# Variants of a minibinder against prophage PssSM-02

The starting design was a 93-residue minibinder that laid two helices and their connecting loop against its target, a protein from the Gammaproteobacteria prophage PssSM-02.

Target sequence: MKATNTAEFISELNAGVFANQIGHALSEVAAGVVDNKKVGTVTLTFTLKQIADSHQVTVNHKLAYKVPTKRGSRSEDTTLDTPMHVGSGGRLTLFPETPHADQMFSRDEGPIHAKS

Starting design: SLEEERRRFERQYELIKSAHREAQREVLEYIEELQERGEIKGVFFSDRENAIIQELIQLIRGYFNELAENGSLSEETLEEFLRRIREIMRRLR

A model of the two together, with the target as the first chain:
Amino acid sequence: MKATNTAEFISELNAGVFANQIGHALSEVAAGVVDNKKVGTVTLTFTLKQIADSHQVTVNHKLAYKVPTKRGSRSEDTTLDTPMHVGSGGRLTLFPETPHADQMFSRDEGPIHAKS
Amino acid sequence: SLEEERRRFERQYELIKSAHREAQREVLEYIEELQERGEIKGVFFSDRENAIIQELIQLIRGYFNELAENGSLSEETLEEFLRRIREIMRRLR
């Protein structure tokens, strides 16, 4: 049983765009914190919802950040969905894991899903 | 045999996965180009870019689901998949 690989998970959201935007947000917030001696934040929110009765979920991923400024703060957010497979032990991957393939070609189930 | 069918499944799985990873690199390159030009900032993309990226994700997901459901894809289906990815990436730029 393996937990979700965090680096892979983040990099797969919205075809890699989400990971890029996190880096951008962190740099903007860090600069604002130093320039204005005020607190800033970067918030990631993941909301998971099962897709029908499948072993898949929609990962709604939200990036929100607050950049301190001289007169207050500037806030931005975005949210998008990326569907993911749920594997053994709840591991999230963009692609089906090999255990799913093993299940398809198992002798216990026969070749019901093995079509030429 | 079941072993031959399993190897075919694994080869097709890796083909789709490889095509997806290549498309992800192209998306990242495009987005970094837009960021350098100041055409997007923060986390905002245009509706156009978001729609195309979502189309890519749905295409990849659809072909993986079909492979998982059927155990294999025809050569024609795989060629269509690769053609559709190329078209989506062309439209992004």

Binder helix 1 ran from target Phe105, past a hydrophobic loop patch (Leu94, Phe95 and Pro96), to target Ala15 and Asn20. The binder's loop lay against target Val17, Gln21 and the strand at Glu76 to Thr78. Helix 2 returned over target Asn14 and Pro83 to the hydrophobic patch. All structures and binding changes here came from computational prediction, and none was measured. Each variant was compared with the parent sequence, meaning the best design up to that point.

(1) The replacement p.Phe64Met changed a helix 2 residue whose ring rested on target Phe95 and Pro96. The variant was predicted to bind better and became the parent sequence. Methionine kept both partners, while binder Asn50 gained a hydrogen bond to target Asn14, and binder Phe44 and Ile57 reached target Asp77 and Ala15, respectively. A flexible hydrophobic chain may have fitted the two target rings more easily than rigid phenylalanine.

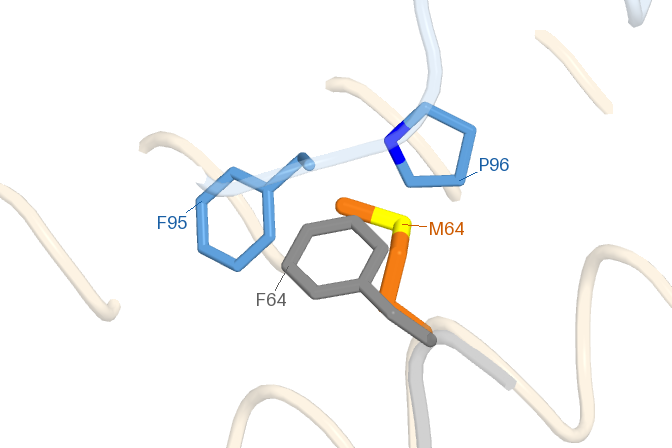
The p.Phe64Met site, with the old side chain in gray, the new one in orange, and target Phe95 and Pro96 in blue. The close-ups each come from a single predicted structure, whose polar contacts are dashed; a bond that most other predictions lack is treated as absent in the text.

(2) In helix 1, p.Gln24Leu replaced a glutamine that touched target Ala15 and hydrogen-bonded to the backbone of target Ser11. The modelled interaction got much weaker, and the parent sequence was kept. No reliable pose emerged, so the new contacts could not be read. Leucine's side chain cannot form hydrogen bonds, which may have suited it poorly to exposed target backbone.

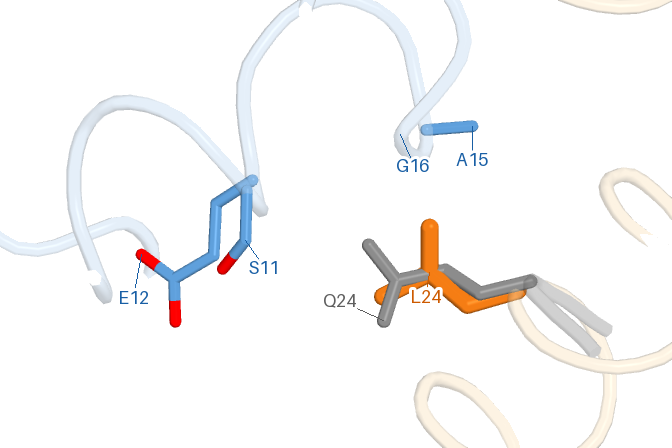
The p.Gln24Leu site beside target Ser11, Glu12, Ala15 and Gly16.

(3) With p.His20Tyr, a larger ring replaced the helix 1 histidine lying against target Leu94 and Phe95. This variant outperformed the parent sequence in silico, and Tyr20 was carried forward alongside Met64. Tyrosine touched the same pair. Binder Arg21 gained a salt bridge to target Glu12, and binder Leu28 met target Gly16 and Val17, although some contacts elsewhere lapsed. The larger ring probably covered the hydrophobic patch more fully.

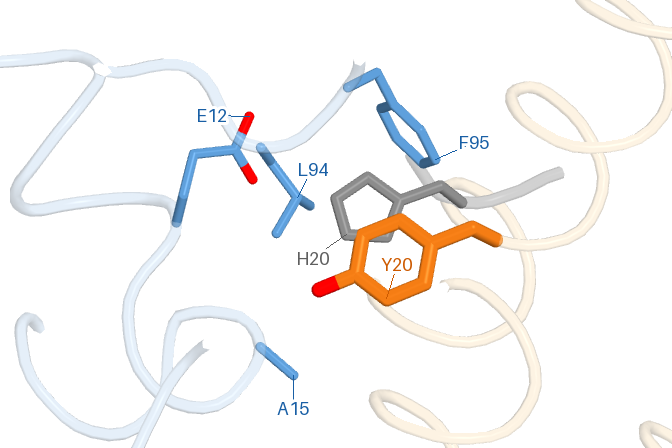
The p.His20Tyr site with target Glu12, Ala15, Leu94 and Phe95.

(4) The replacement p.Leu28Met altered the helix 1 side chain now resting on target Gly16 and Val17. Predicted binding was far worse, so leucine stayed. Methionine touched the same residues, and the contacts did not explain the drop. Leucine's branched shape may simply have fitted this surface better.

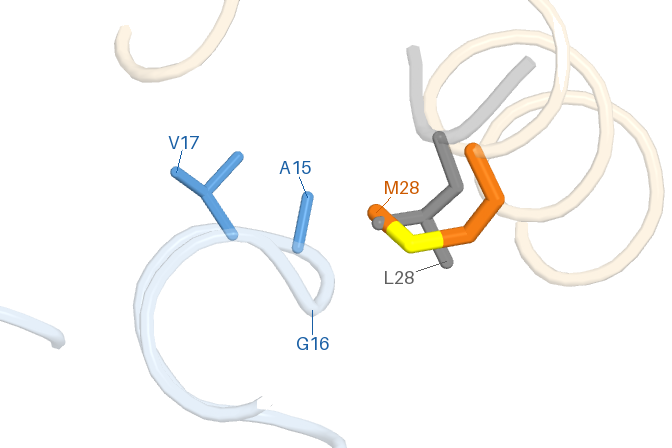
The p.Leu28Met site with target Ala15, Gly16 and Val17.

(5) The pair p.Gln24Ile + p.Gly42Ile changed helix 1 and the loop. In the current parent sequence, Gln24 touched target Ala15 and hydrogen-bonded to its backbone, while binder Gly42 only grazed target Tyr65 and Glu76. The variant underperformed in silico and was set aside. Binder Ile42 lay against target Gln21, His24, Ala25, Glu28 and Tyr65, but binder Ile24 lacked the hydrogen bond, and binder Tyr13 lost its packing with target Phe95 and Pro96. The added loop contacts may have come at the expense of helix 1, though neither replacement was tested alone.

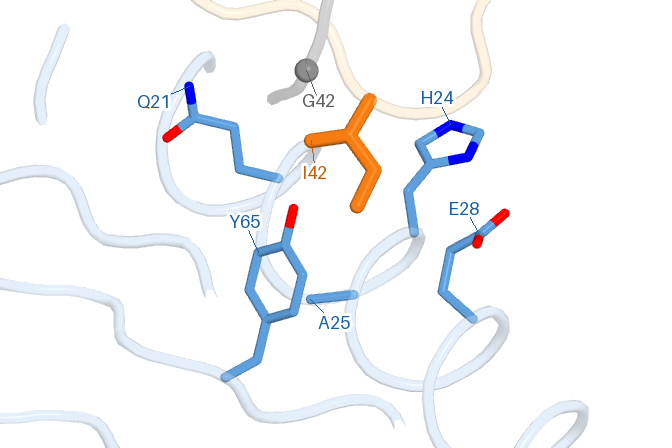
The p.Gly42Ile site with target Gln21, His24, Ala25, Glu28 and Tyr65, with the old binder laid onto the new pose.

(6) In p.Gln24Thr, a shorter polar residue replaced the glutamine bonded to the backbone of target Ala15. It was predicted to bind worse and was not kept. Threonine still touched Ala15 but made no hydrogen bond, and binder Asn50 lost its bond to target Asn14. Polarity apparently was not enough without glutamine's reach.

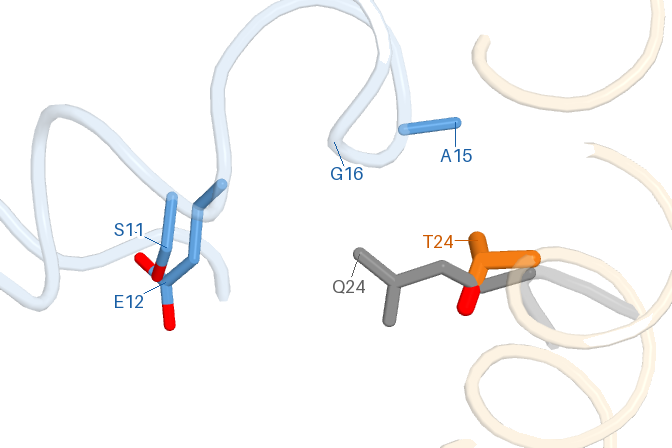
The p.Gln24Thr site beside target Ser11, Glu12, Ala15 and Gly16.

(7) In helix 2, p.Ile57Thr replaced an isoleucine seated against target Asn14 and Pro83. The modelled interaction weakened, and isoleucine was retained. Threonine only brushed target Ala15, and the bond from binder Asn50 to target Asn14 disappeared. The smaller, more polar side chain probably left this space underfilled.

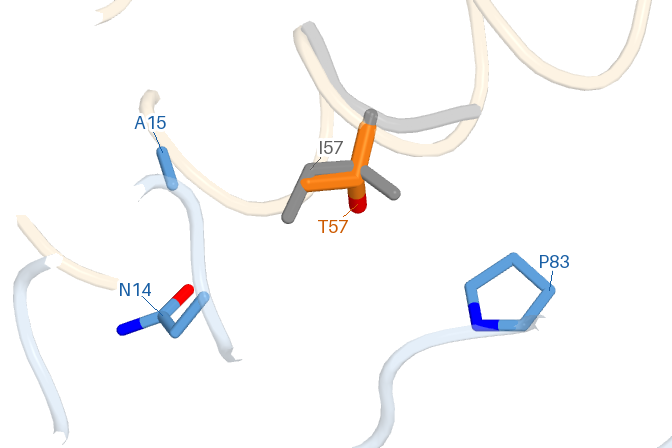
The p.Ile57Thr site with target Asn14, Ala15 and Pro83.

(8) The replacement p.Lys17Tyr put an aromatic ring where a helix 1 lysine lay along target Phe95. The variant underperformed the parent sequence in silico and was dropped. Tyrosine also touched Phe95, but binder Tyr13, one turn away, lost its packing with target Phe95 and Pro96 and its hydrogen bond to the Pro96 backbone. The new ring may have displaced its neighbour, at a cost that new hydrogen bonds elsewhere did not repay.

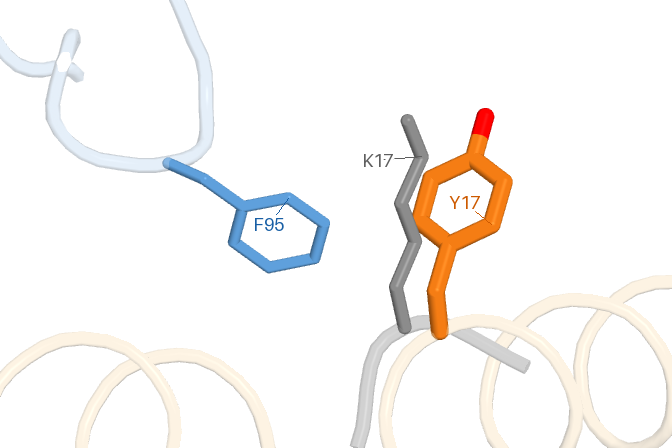
The p.Lys17Tyr site next to target Phe95.

(9) With p.Asn50Glu, an acid replaced the helix 2 amide that hydrogen-bonded to target Asn14 and touched target Leu80. Binding was predicted to be worse, leaving the parent sequence unchanged. Glutamate kept only the Leu80 contact, and binder Phe44 came away from target Gln21, Leu63 and Tyr65. The longer, charged side chain probably could not reproduce the pairing of two short amides.

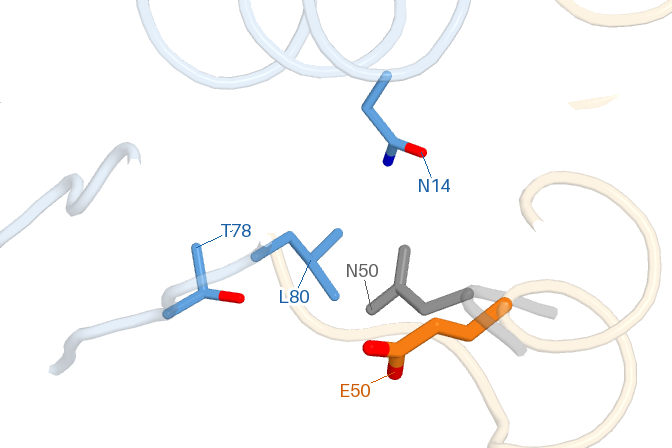
The p.Asn50Glu site with target Asn14, Thr78 and Leu80.

(10) The pair p.Leu28Val + p.Arg61Val shortened a side chain on each interface helix. Binder Leu28 had touched target Gly16 and Val17, while binder Arg61 had touched target Ile51 and Pro83 and hydrogen-bonded to target Gln56. Predicted binding was about the same, and the parent sequence stayed. Val28 kept only Gly16, and Val61 only Pro83. Binder Asn65 gained a hydrogen bond to target His85, while binder Gln24 and Asn50 lost theirs. Gains and losses may have cancelled.

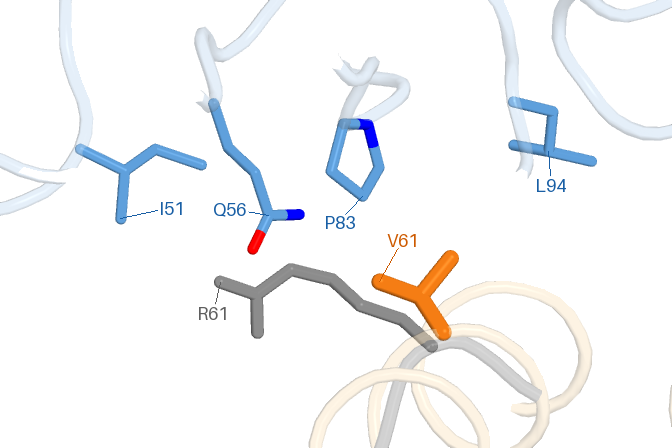
The p.Arg61Val site with target Ile51, Gln56, Pro83 and Leu94.

(11) In the loop, p.Val43Ser replaced a valine nestled among target Gln21, His24, Ala25 and Tyr65, its backbone bonded to target Glu76. The modelled interaction got weaker, so valine remained. Binder Ser43 hydrogen-bonded to target Asn20 and, through its backbone, to Gln21, but left the other partners. Neighbouring binder Phe44 lost target Leu63 and Asp77. Valine's nonpolar bulk likely seated the loop better than these polar contacts did.

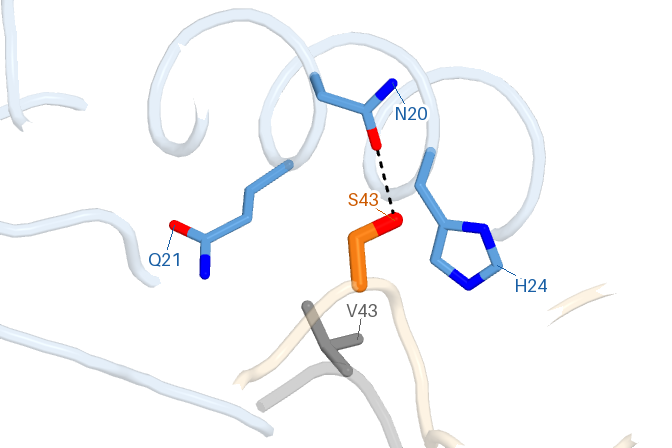
The p.Val43Ser site with target Asn20, Gln21 and His24, with the old binder laid onto the new pose.

(12) The pair p.Gln35Leu + p.Asn50Ile made two amide positions hydrophobic. Binder Gln35, in helix 1, had hydrogen-bonded to target Asn20 and His24, and binder Asn50 to target Asn14. This variant was predicted to bind far worse and was discarded. The new side chains touched target His24 and Leu80, respectively, without those hydrogen bonds. Their loss was a likely cause, although the share of each replacement was unknown.

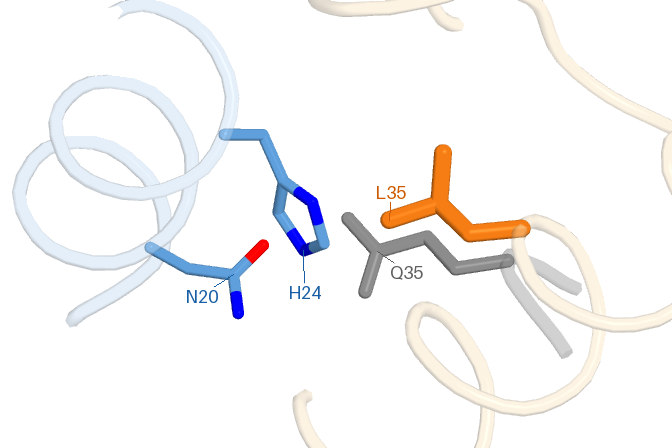
The p.Gln35Leu site with target Asn20 and His24.

(13) In p.Asn50Val + p.Ile57Thr, both replacements fell on helix 2 partners of target Asn14, which also touched target Leu80 and Pro83, respectively. The variant underperformed by a wide margin in silico and was not kept. Binder Val50 retained only Leu80, binder Thr57 scarcely reached target Ala15 and Pro83, and binder Phe44 lost target Gln21, Leu63 and Tyr65. The drop exceeded that for p.Ile57Thr alone, suggesting a further cost from removing the amide.

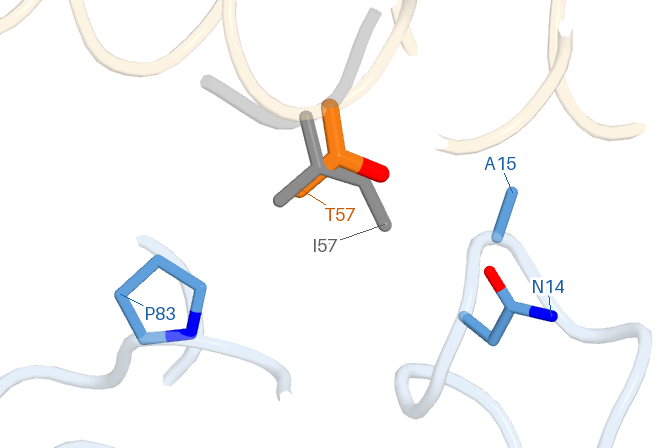
The p.Ile57Thr site in the paired variant, with target Asn14, Ala15 and Pro83.

(14) The replacement p.Gln24Tyr set a large polar ring where glutamine had bonded to the backbone of target Ala15. The modelled interaction became much weaker, and glutamine stayed. Tyrosine hydrogen-bonded to the backbone of target Ser11 and touched target Ala15 and Gly16. However, binder Arg21 lost its salt bridge, and binder Leu28 and Gln35 lost packing with target Val17 and His24, respectively. A hydrogen bond apparently did not suffice when the ring's bulk disturbed the rest of helix 1.

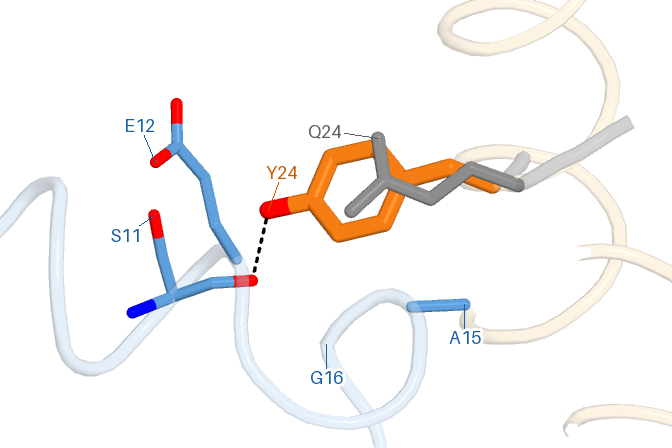
The p.Gln24Tyr site beside target Ser11, Glu12, Ala15 and Gly16.

(15) With p.Ile53Met, an unbranched chain replaced a helix 2 isoleucine resting on target Asn14. Predicted binding was much worse, and the parent sequence was retained. Methionine touched target Val17 instead. Losing close support for Asn14 may have mattered, but this small shift did not readily explain so large a drop.

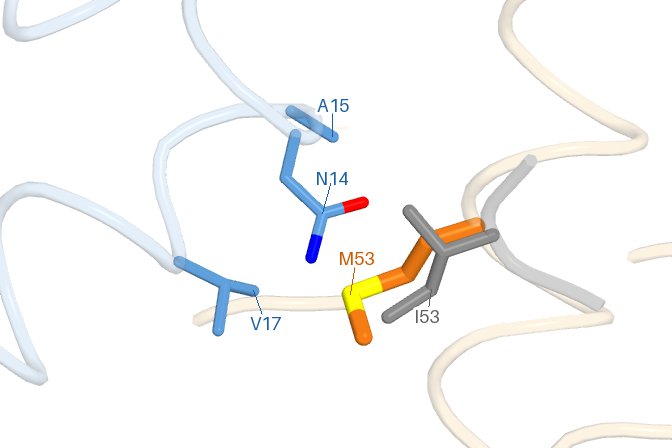
The p.Ile53Met site with target Asn14, Ala15 and Val17.

(16) The pair p.Tyr20Trp + p.Gln54Asn enlarged the helix 1 ring on target Leu94 and Phe95, and shortened a helix 2 amide bonded to target Asn14 and the Asp81 backbone. It underperformed in silico and was set aside. Binder Trp20 added target Ala15 to its partners, but binder Asn54 made neither hydrogen bond, and binder Arg21 and Gln24 lost their polar links. Either the shorter reach or crowding by tryptophan could have been responsible.

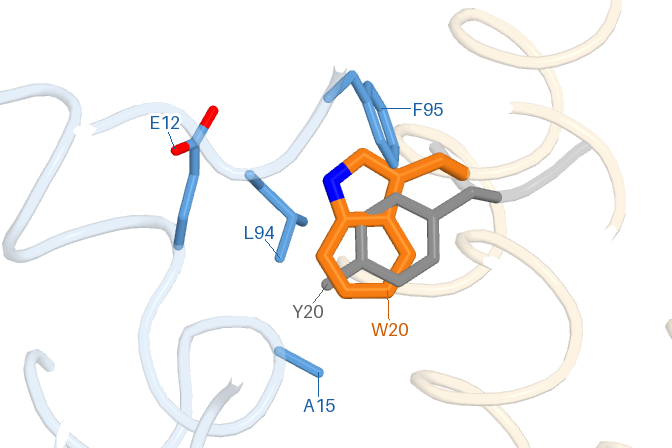
The p.Tyr20Trp site with target Glu12, Ala15, Leu94 and Phe95.

(17) The pair p.Ile60Ala + p.Arg61Val trimmed adjacent helix 2 residues. Binder Ile60 had touched target Phe95, and binder Arg61 had contacted target Ile51, Gln56 and Pro83. The variant was predicted to bind better and became the parent sequence. Ala60 still met target Phe95, and Val61 lay against target Pro83 and Leu94. Binder Ile57 gained target Ala15, and binder Asn65 hydrogen-bonded to target His85. Smaller side chains may have let helix 2 settle closer, but neither replacement was tested alone.

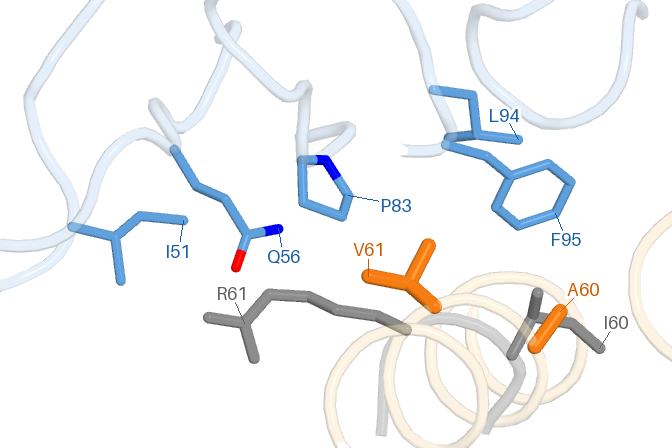
The p.Ile60Ala + p.Arg61Val sites with target Ile51, Gln56, Pro83, Leu94 and Phe95.

The best design of the series carried p.His20Tyr + p.Ile60Ala + p.Arg61Val + p.Phe64Met. It was predicted to bind far better than the start, and its interface was modelled with confidence.

Final design: SLEEERRRFERQYELIKSAYREAQREVLEYIEELQERGEIKGVFFSDRENAIIQELIQLAVGYMNELAENGSLSEETLEEFLRRIREIMRRLR

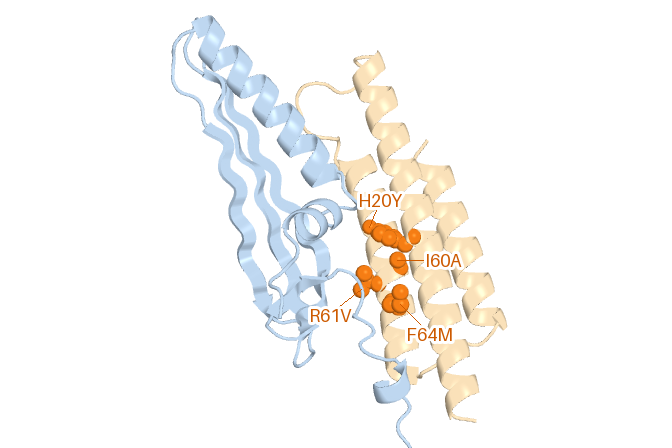
The whole final complex, with the target in pale blue, the binder in pale orange and the side chains that differ from the start as orange spheres.

At the target's hydrophobic patch of Leu94, Phe95 and Pro96, the predictions favored tyrosine at binder position 20, flexible methionine at 64, and the small nonpolar pair Ala60 and Val61 taken together. Binder Tyr13 also covered this patch, with lysine preferred over tyrosine beside it at 17.

Around target Asn14 and Ala15, the predictions favored neutral amides of suitable length: binder Gln24, Asn50 and, on evidence from a paired variant only, Gln54. The same caveat applied to binder Gln35, facing target Asn20 and His24. Branched hydrophobic residues were preferred at binder Leu28, Ile53 and Ile57, and at Val43, which seated the loop alongside Phe44.

The changes to avoid, by these predictions, were replacing the hydrogen-bonding amides, putting small polar residues at binder 43 or 57, and using methionine at 28 or 53. Added bulk that gained local contacts while costing established ones elsewhere was usually disfavored too.